# Nanobody design against a Tepidimonas winged helix-turn-helix DNA-binding protein

Target sequence: MRPARSTDPWTSHEAADRTAEFAPTQRNRILGMLRLYGPLTPEEISNLLGFEPYAIRKRLPELQKAGLAMPTGEVKPTRSGRHQRVWRAI

Starting nanobody sequence: QVQLQESGGGLVQSGGSLRLSCAASRNISSLPLMGWYRQAPGNQRELVASIASTGYTKYVDSVKGRFTISRDIAENTVYLQMNSLNPEDTAVYYCKGYRWGEFGIEDYWGKGTQVTVSS

This is the structural model for those sequences.
């Protein structure tokens, strides 16, 4: 279902379009923060860049597939107490 | 393109306080990140504290609880409040700003301001 305007929230379709349009820029900025700060969690990246959490969750695996970032094996608690994997640039 | 001017350095006794200021020539809310670095003689410059355009801050462990980075968007100025200073904090302190360039991130340095903490 490509257009979701009749049954799905139209805002989710518009958000997906904007996210796809900005994905290469988001990847480069996330990678830049990892290179500048060293290892970071997705929450820390979101706090630094202001990107929505779902965008961070999508970009990090893309960077990993490209051989540019990877999980360190460490985890850190988030502000809510949940745990997130720590990522680093390769 | 971005000019940064530090002020507020000087000589202070151990246990004392100083506040550094970094005035920017452009709207600091449009810069993705600003920060303070320091360099003691014979060492490389090291990050001290940073503040993102989102307001998010980070500190190196050795200054946590003693230093506070903040900003005043109306004055286009970033501050570093340094409390409980000790001689190991003696260094030239540099303001650094970043902007997104066409092919990555570009950085800009201030000229530096000397902080000397006597025992």
């Amino acid at each position: 279902m490509r257009p979701a305007r009749s049954t799905d929230p139209w805002t989710s379709h518009e958000a997906a379009d904007r996210t796809a349009e900005f994905a290469p820029t988001q990847r480069n900025r996330i990678l830049g923060m990892l290179r500048l700060y060293g290892p970071l969690t997705p929450e820390e990246i979101s706090n630094l860049l202001g990107f929505e959490p779902y965008a961070i969750r999508k970009r990090l695996p893309e960077l990993q597939k490209a051989g540019l970032a990877m999980p360190t094996g460490e985890v850190k608690p988030t502000r809510s107490g949940r745990h997130q994997r720590v990522w680093r640039a390769i | 393109q971005v000019q940064l001017q530090e002020s507020g350095g000087g000589l202070v006794q151990s246990g004392g306080s100083l506040r550094l200021s970094c005035a920017a020539s452009r709207n600091i809310s449009s810069l993705p990140l600003m920060g303070w670095y320091r360099q003691a003689p014979g060492n490389q410059r090291e990050l001290v504290a940073s503040i993102a355009s989102t307001g998010y801050t980070k500190y190196v462990d050795s200054v946590k609880g003693r230093f506070t980075i903040s900003r005043d968007i109306a004055e286009n100025t970033v501050y570093l409040q340094m409390n409980s200073l000790n001689p190991e904090d003696t260094a030239v302190y540099y303001c650094k700003g970043y902007r997104w360039g066409e092919f990555g991130i570009e950085d800009y340095w201030g000229k530096g301001t000397q902080v000397t903490v006597s025992s």

The site lay mostly on the target's helices. In the starting model, binder L33 in CDR1 and framework residue L47 met target Y37. CDR2 spread across target Y37, E44, N47 and L48, while CDR3 reached target R29, L36 and L49. Numbering runs sequentially along each chain, not by an antibody scheme.

Every structure and every effect on binding described here came from computation rather than experiment. In each round, a script made replacements in the parent, the best design up to that point.

Round 1. S50G and Y56F were made together in CDR2. Binder S50 had hydrogen-bonded to target Y37 and rested against it, while Y56 lay on target N47 and L48. Under this pair, predicted binding was much worse. The variant had no reliable pose. Each replacement removed a hydroxyl, and losing the bond to Y37 was a plausible cost, but their effects could not be separated.

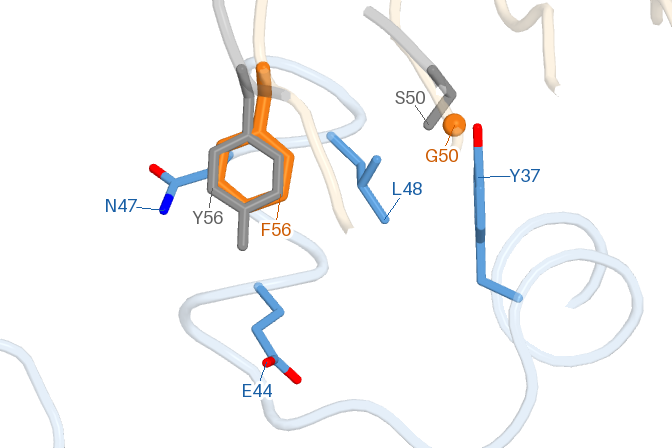
S50G and Y56F near target Y37, E44, N47 and L48, with old side chains gray, new ones orange and target residues blue. In every panel, a dashed line is a polar contact in that particular model; the text counts only contacts that most of the models share.

Round 2. Y56H was combined with Y98F. Binder Y56 had covered target N47 and L48, and Y98 in CDR3 had touched target L36. Predicted binding with the two worsened sharply. The binder could not be placed with confidence. Histidine's smaller, more polar ring may have covered L48 poorly, though a contribution from Y98F was not excluded.

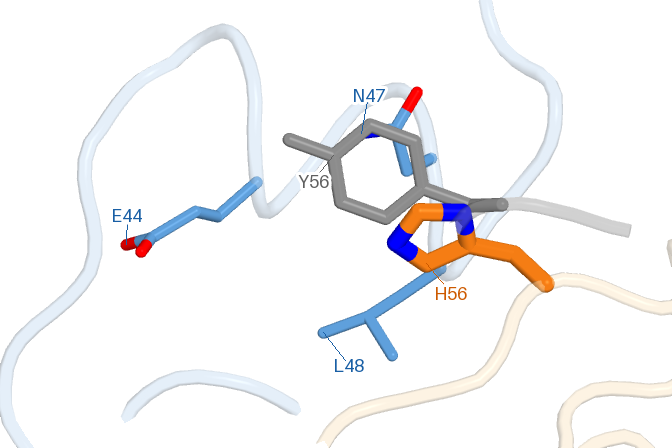
Y56H beside target E44, N47 and L48.

Round 3. T54N replaced the CDR2 threonine that hydrogen-bonded to the backbone of target N47. With T54N, the binder's modelled hold loosened greatly. No dependable pose emerged. Asparagine can also form hydrogen bonds, but its polar atoms sit farther from the main chain, which probably mismatched a backbone partner with little freedom to move.

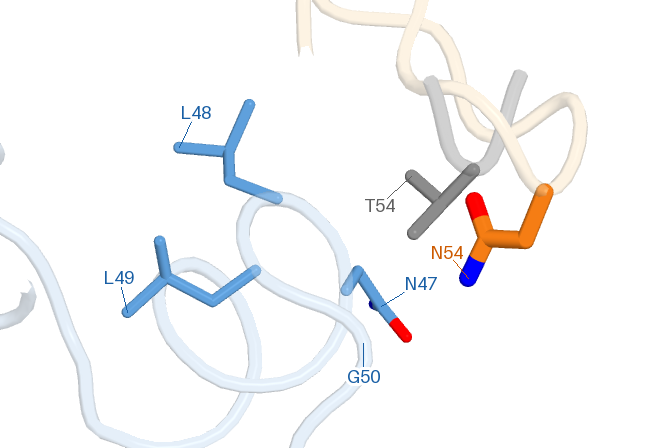
T54N beside target N47, L48, L49 and G50.

Round 4. The change was W100E, at the CDR3 tryptophan lying against target R29 and L49. The computed effect was a far looser hold. The binding arrangement became uncertain. Glutamate could in principle pair with R29, but it offered no broad, flat surface for the arginine and leucine to lie against, and that surface seemed to matter more.

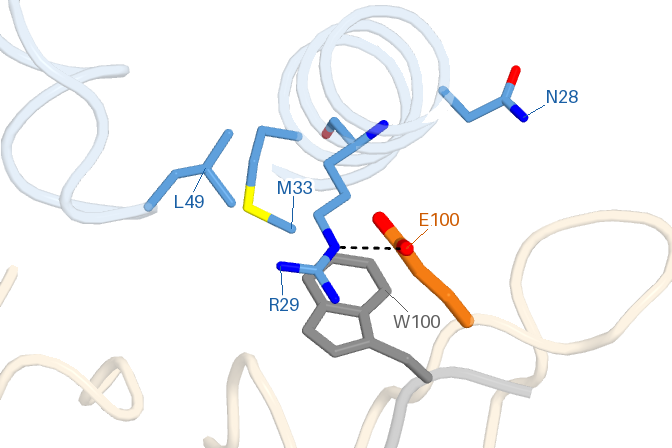
W100E near target N28, R29, M33 and L49.

Round 5. A52L enlarged a CDR2 residue that sat against target L48. For this binder, it was predicted to hinder binding severely. The model settled on no trustworthy pose. Although leucine pairs well with leucine in general, the gap here probably had room for little more than alanine's methyl group.

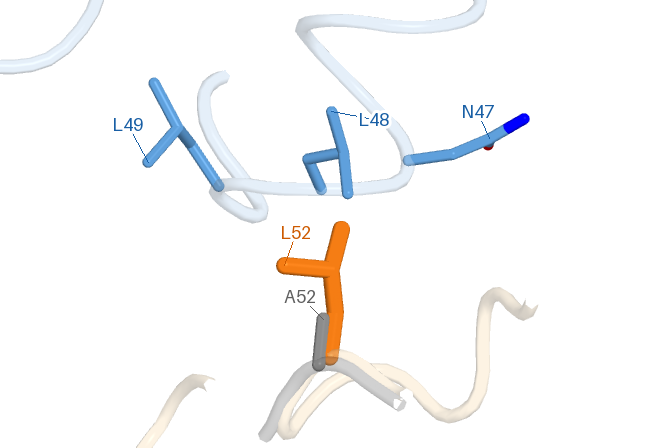
A52L laid onto the parent's pose, near target N47, L48 and L49.

Round 6. L33Y replaced the CDR1 leucine nestled against target L36 and Y37. Under L33Y, computed binding was far worse. No convincing placement was found. A long, rigid ring with a polar tip may have been unable to fit the nonpolar space that leucine filled.

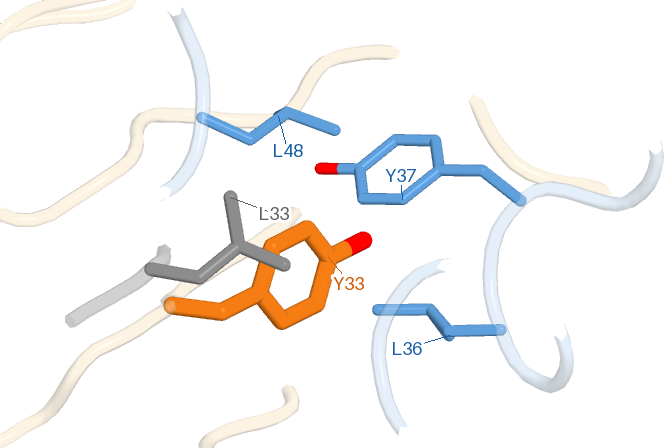
L33Y near target L36, Y37 and L48.

Round 7. L33M was paired with Y56F, altering the binder's contacts with target L36 and Y37 and with target N47 and L48, respectively. Predicted binding with this pair worsened. The pose was again uncertain. Both replacements kept a hydrophobic side chain, suggesting that leucine's branched shape, tyrosine's hydroxyl or both had been useful.

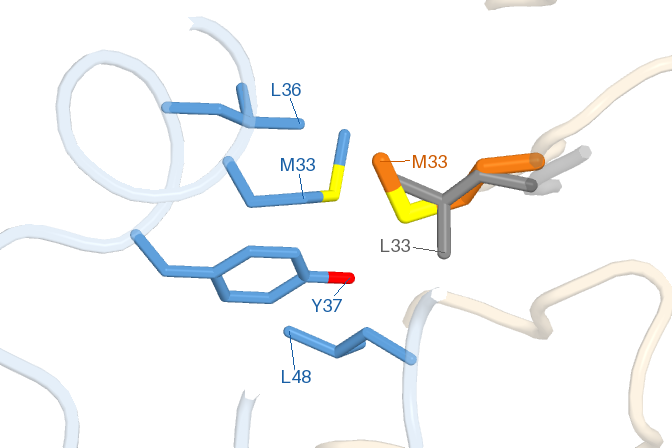
L33M near target M33, L36, Y37 and L48.

Round 8. I105M changed a CDR3 residue that only grazed target M33. With I105M, the predicted hold on the target tightened. The methionine lay against target G32. Glycine leaves a helix surface exposed, and a longer, unbranched side chain could probably settle there more readily than isoleucine. This variant became the parent.

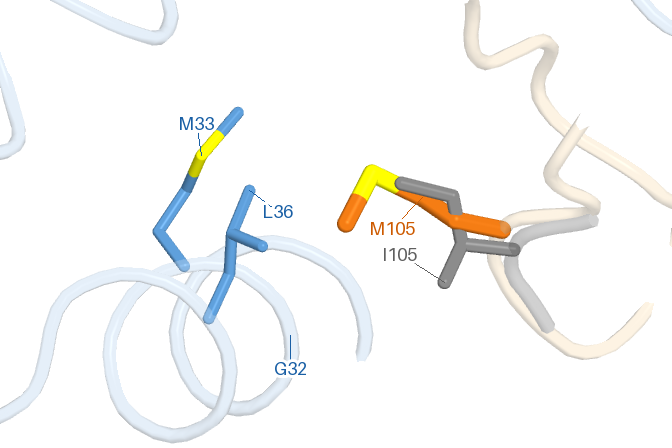
I105M near target G32, M33 and L36, with the old binder laid onto the new pose.

Round 9. The changes were S50E, at the serine bonded to target Y37, and Y56L, at the tyrosine covering target N47 and L48. The modelled effect was a much looser hold. No pose could be trusted. Glutamate may have been too long for the space beside Y37, or leucine a poor substitute for a flat ring; the pair did not distinguish these explanations.

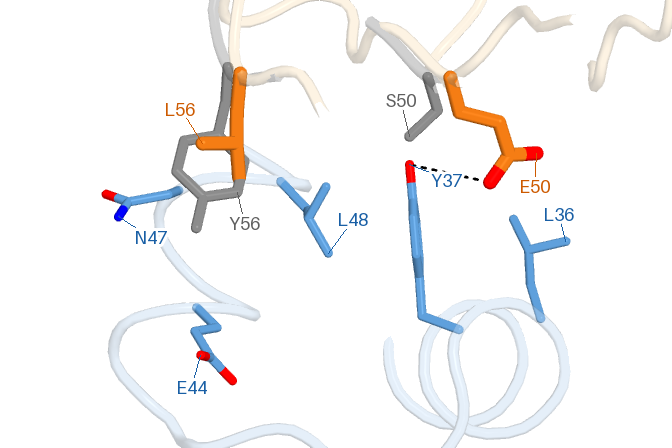
S50E and Y56L near target L36, Y37, E44, N47 and L48.

Round 10. R26N replaced a CDR1 arginine with no consistent target contact. For this binder, it was predicted to be roughly binding-neutral. The asparagine made no lasting contact either, so the position seemed to contribute little in this parent. R26 was kept.

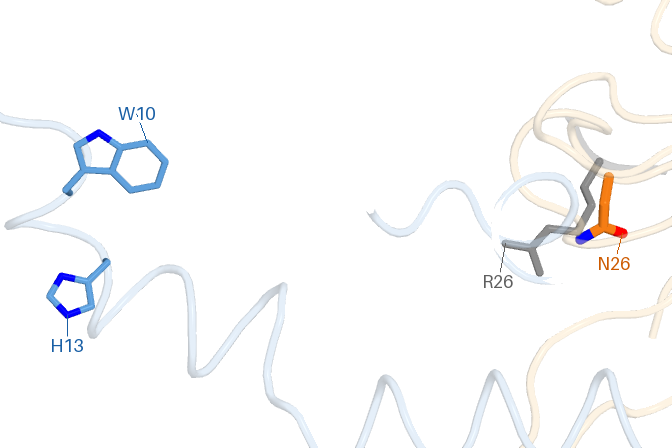
R26N near target W10 and H13.

Round 11. W100F shrank the binder ring that, in this parent, touched target R29, M33 and L49. Under W100F, predicted binding was worse. Phenylalanine reached the same residues, presumably covering less of them. Together with the larger loss from glutamate in round 4, this suggested that the patch favored an aromatic side chain, preferably a large one.

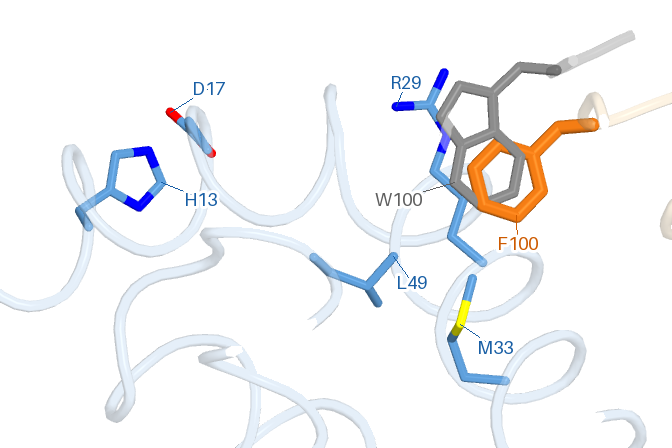
W100F near target H13, D17, R29, M33 and L49.

Round 12. T54V replaced the binder's hydrogen-bond partner for the target N47 backbone. Computed binding with T54V worsened greatly. The variant lacked a reliable pose. Valine has nearly the shape of threonine but carries a methyl in place of the hydroxyl. This result and T54N both pointed to a need for a precisely placed hydrogen bond.

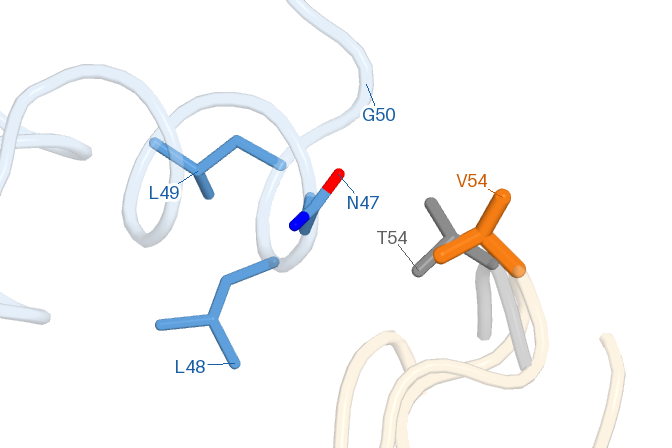
T54V laid onto the parent's pose, near target N47, L48, L49 and G50.

Round 13. A52P and Y98M altered the binder residues touching target L48 and L36, respectively. With both, the expected hold loosened drastically. The binder's position was unresolved. Proline restricts the backbone and might have distorted CDR2, although neither replacement was tested alone.

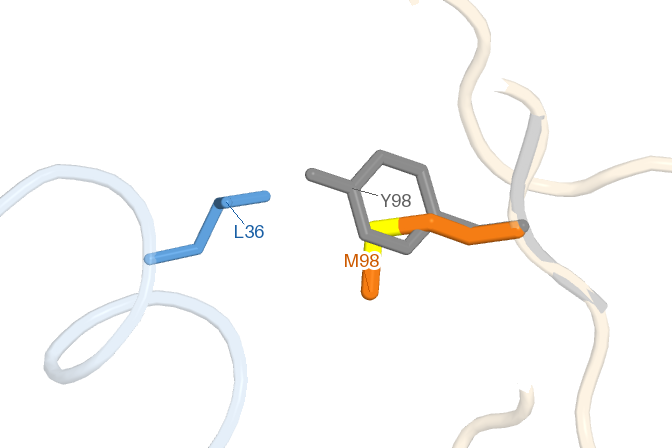
Y98M laid onto the parent's pose, beside target L36.

Round 14. The change was S50D, at the serine that touched and hydrogen-bonded to target Y37. The predicted effect was a tighter hold. Aspartate preserved both interactions, while binder W100 lost its contact with target M33. A short, charged acceptor may have made a stronger bond with the tyrosine hydroxyl. The variant became the parent, carrying I105M and S50D.

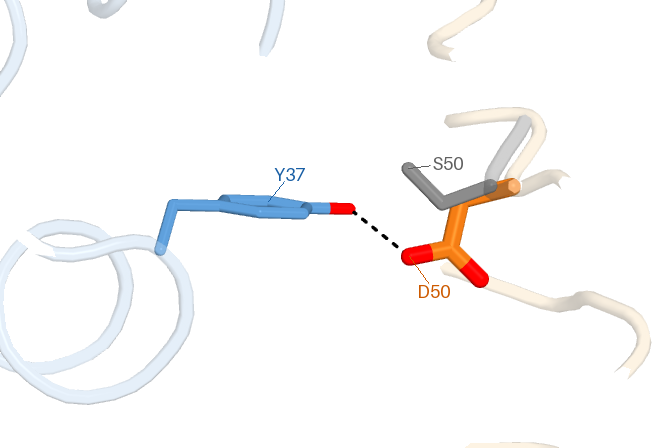
S50D beside target Y37.

Round 15. K58N shortened a CDR2 lysine that lay against target Y37. Its starting salt bridge to target E44 was not seen in this parent. For this binder, K58N was predicted to hinder binding greatly. No credible pose remained. Asparagine probably could not supply the long hydrocarbon stretch that lysine laid against the ring, and losing the positive charge may also have mattered.

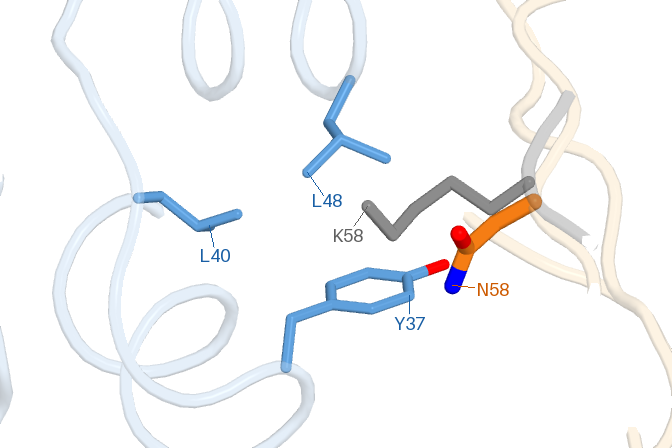
K58N near target Y37, L40 and L48.

Round 16. D50K reversed the charge of the binder residue bonded to target Y37. Under D50K, modelled binding was much worse. The complex had no well-defined arrangement. Lysine is long and its charged tip cannot accept a hydrogen bond, so it likely fitted poorly where the short, oxygen-bearing serine and aspartate had sat.

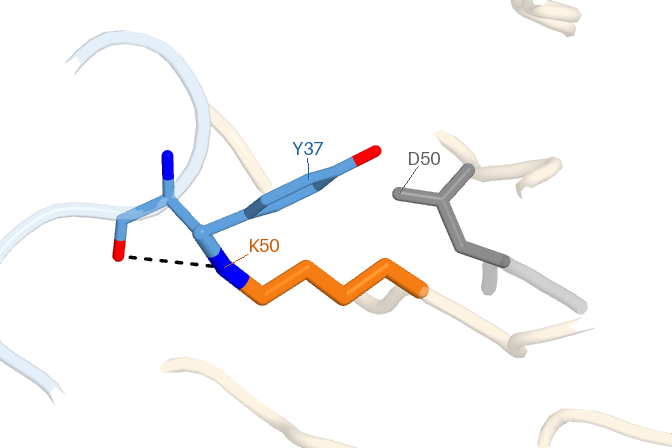
D50K beside target Y37.

Round 17. Y56W came with Y98V. Binder Y56 had rested on target N47 and L48, and Y98 on target L36. Predicted binding with the pair worsened steeply. Tryptophan still touched N47 and L48, whereas valine had no stable target contact. The bulkier ring may have fitted less well, or valine may have changed the CDR3 loop, but neither cause was isolated.

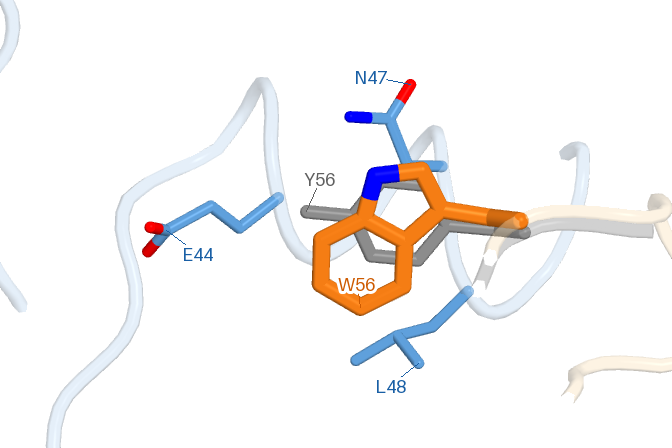
Y56W near target E44, N47 and L48.

Round 18. Y98G and G104Q were made together in CDR3. Binder Y98 had touched target L36, and G104 had no regular target contact. With this pair, the predicted hold tightened. Neither new residue kept in touch with the target, but binder W100 regained contact with target M33 while binder M105 lost its own contact there. The contacts did not clearly explain the gain. Moving a flexible glycine may have reseated the loop, though neither replacement could be credited alone. Both were kept.

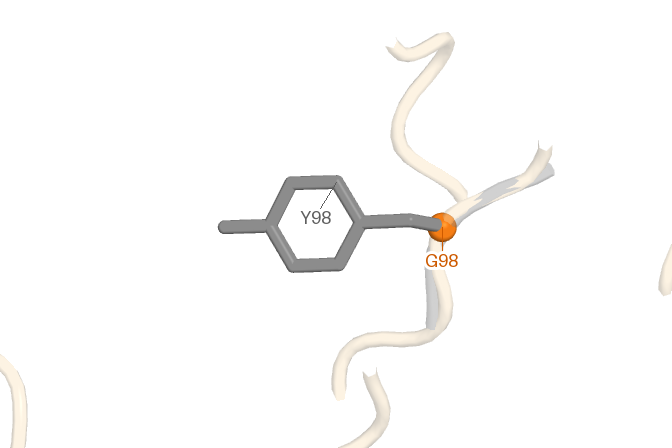
Y98G with the old binder laid onto the new pose, and no target residue close enough to be drawn.

The best design came from round 18 and carried S50D, Y98G, G104Q and I105M. It was predicted to bind far better than the start, with moderate confidence in the modelled interface. In that model, binder R26 touched target W10, and M105 was no longer among the main contacts.

Final nanobody sequence: QVQLQESGGGLVQSGGSLRLSCAASRNISSLPLMGWYRQAPGNQRELVADIASTGYTKYVDSVKGRFTISRDIAENTVYLQMNSLNPEDTAVYYCKGGRWGEFQMEDYWGKGTQVTVSS

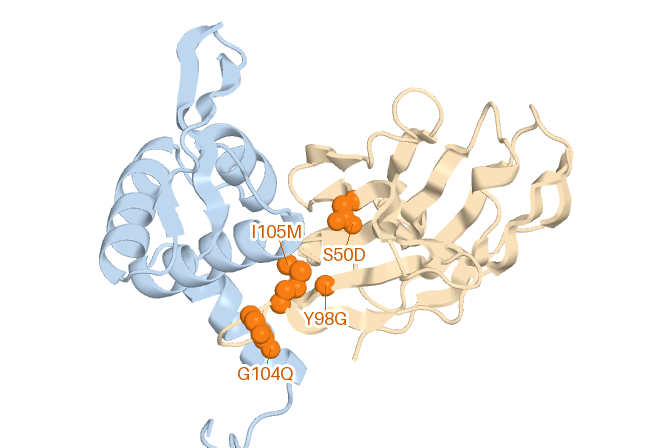
The whole final complex, with the target pale blue, the binder pale orange and side chains that differ from the start as orange spheres.

The predictions favored a binder that surrounded target Y37 with L33, L47, the long side chain of K58 and a short hydrogen-bond acceptor at position 50, preferably aspartate. Along target N47 and L48, they favored a small alanine at 52, threonine at 54 for the backbone hydrogen bond, and tyrosine at 56, although 56 was only varied in pairs and L47 was never varied. The patch of target R29, M33 and L49 was best served by tryptophan at 100. Elsewhere in CDR3, they favored methionine at 105 and the combination of G98 and Q104, which showed that Y98's contact with target L36 was dispensable in that setting.

The predictions argued against extra bulk at binder positions 33 and 52, lysine at 50, losing or moving the hydroxyl at 54, shortening K58, and a smaller ring or an acid at 100.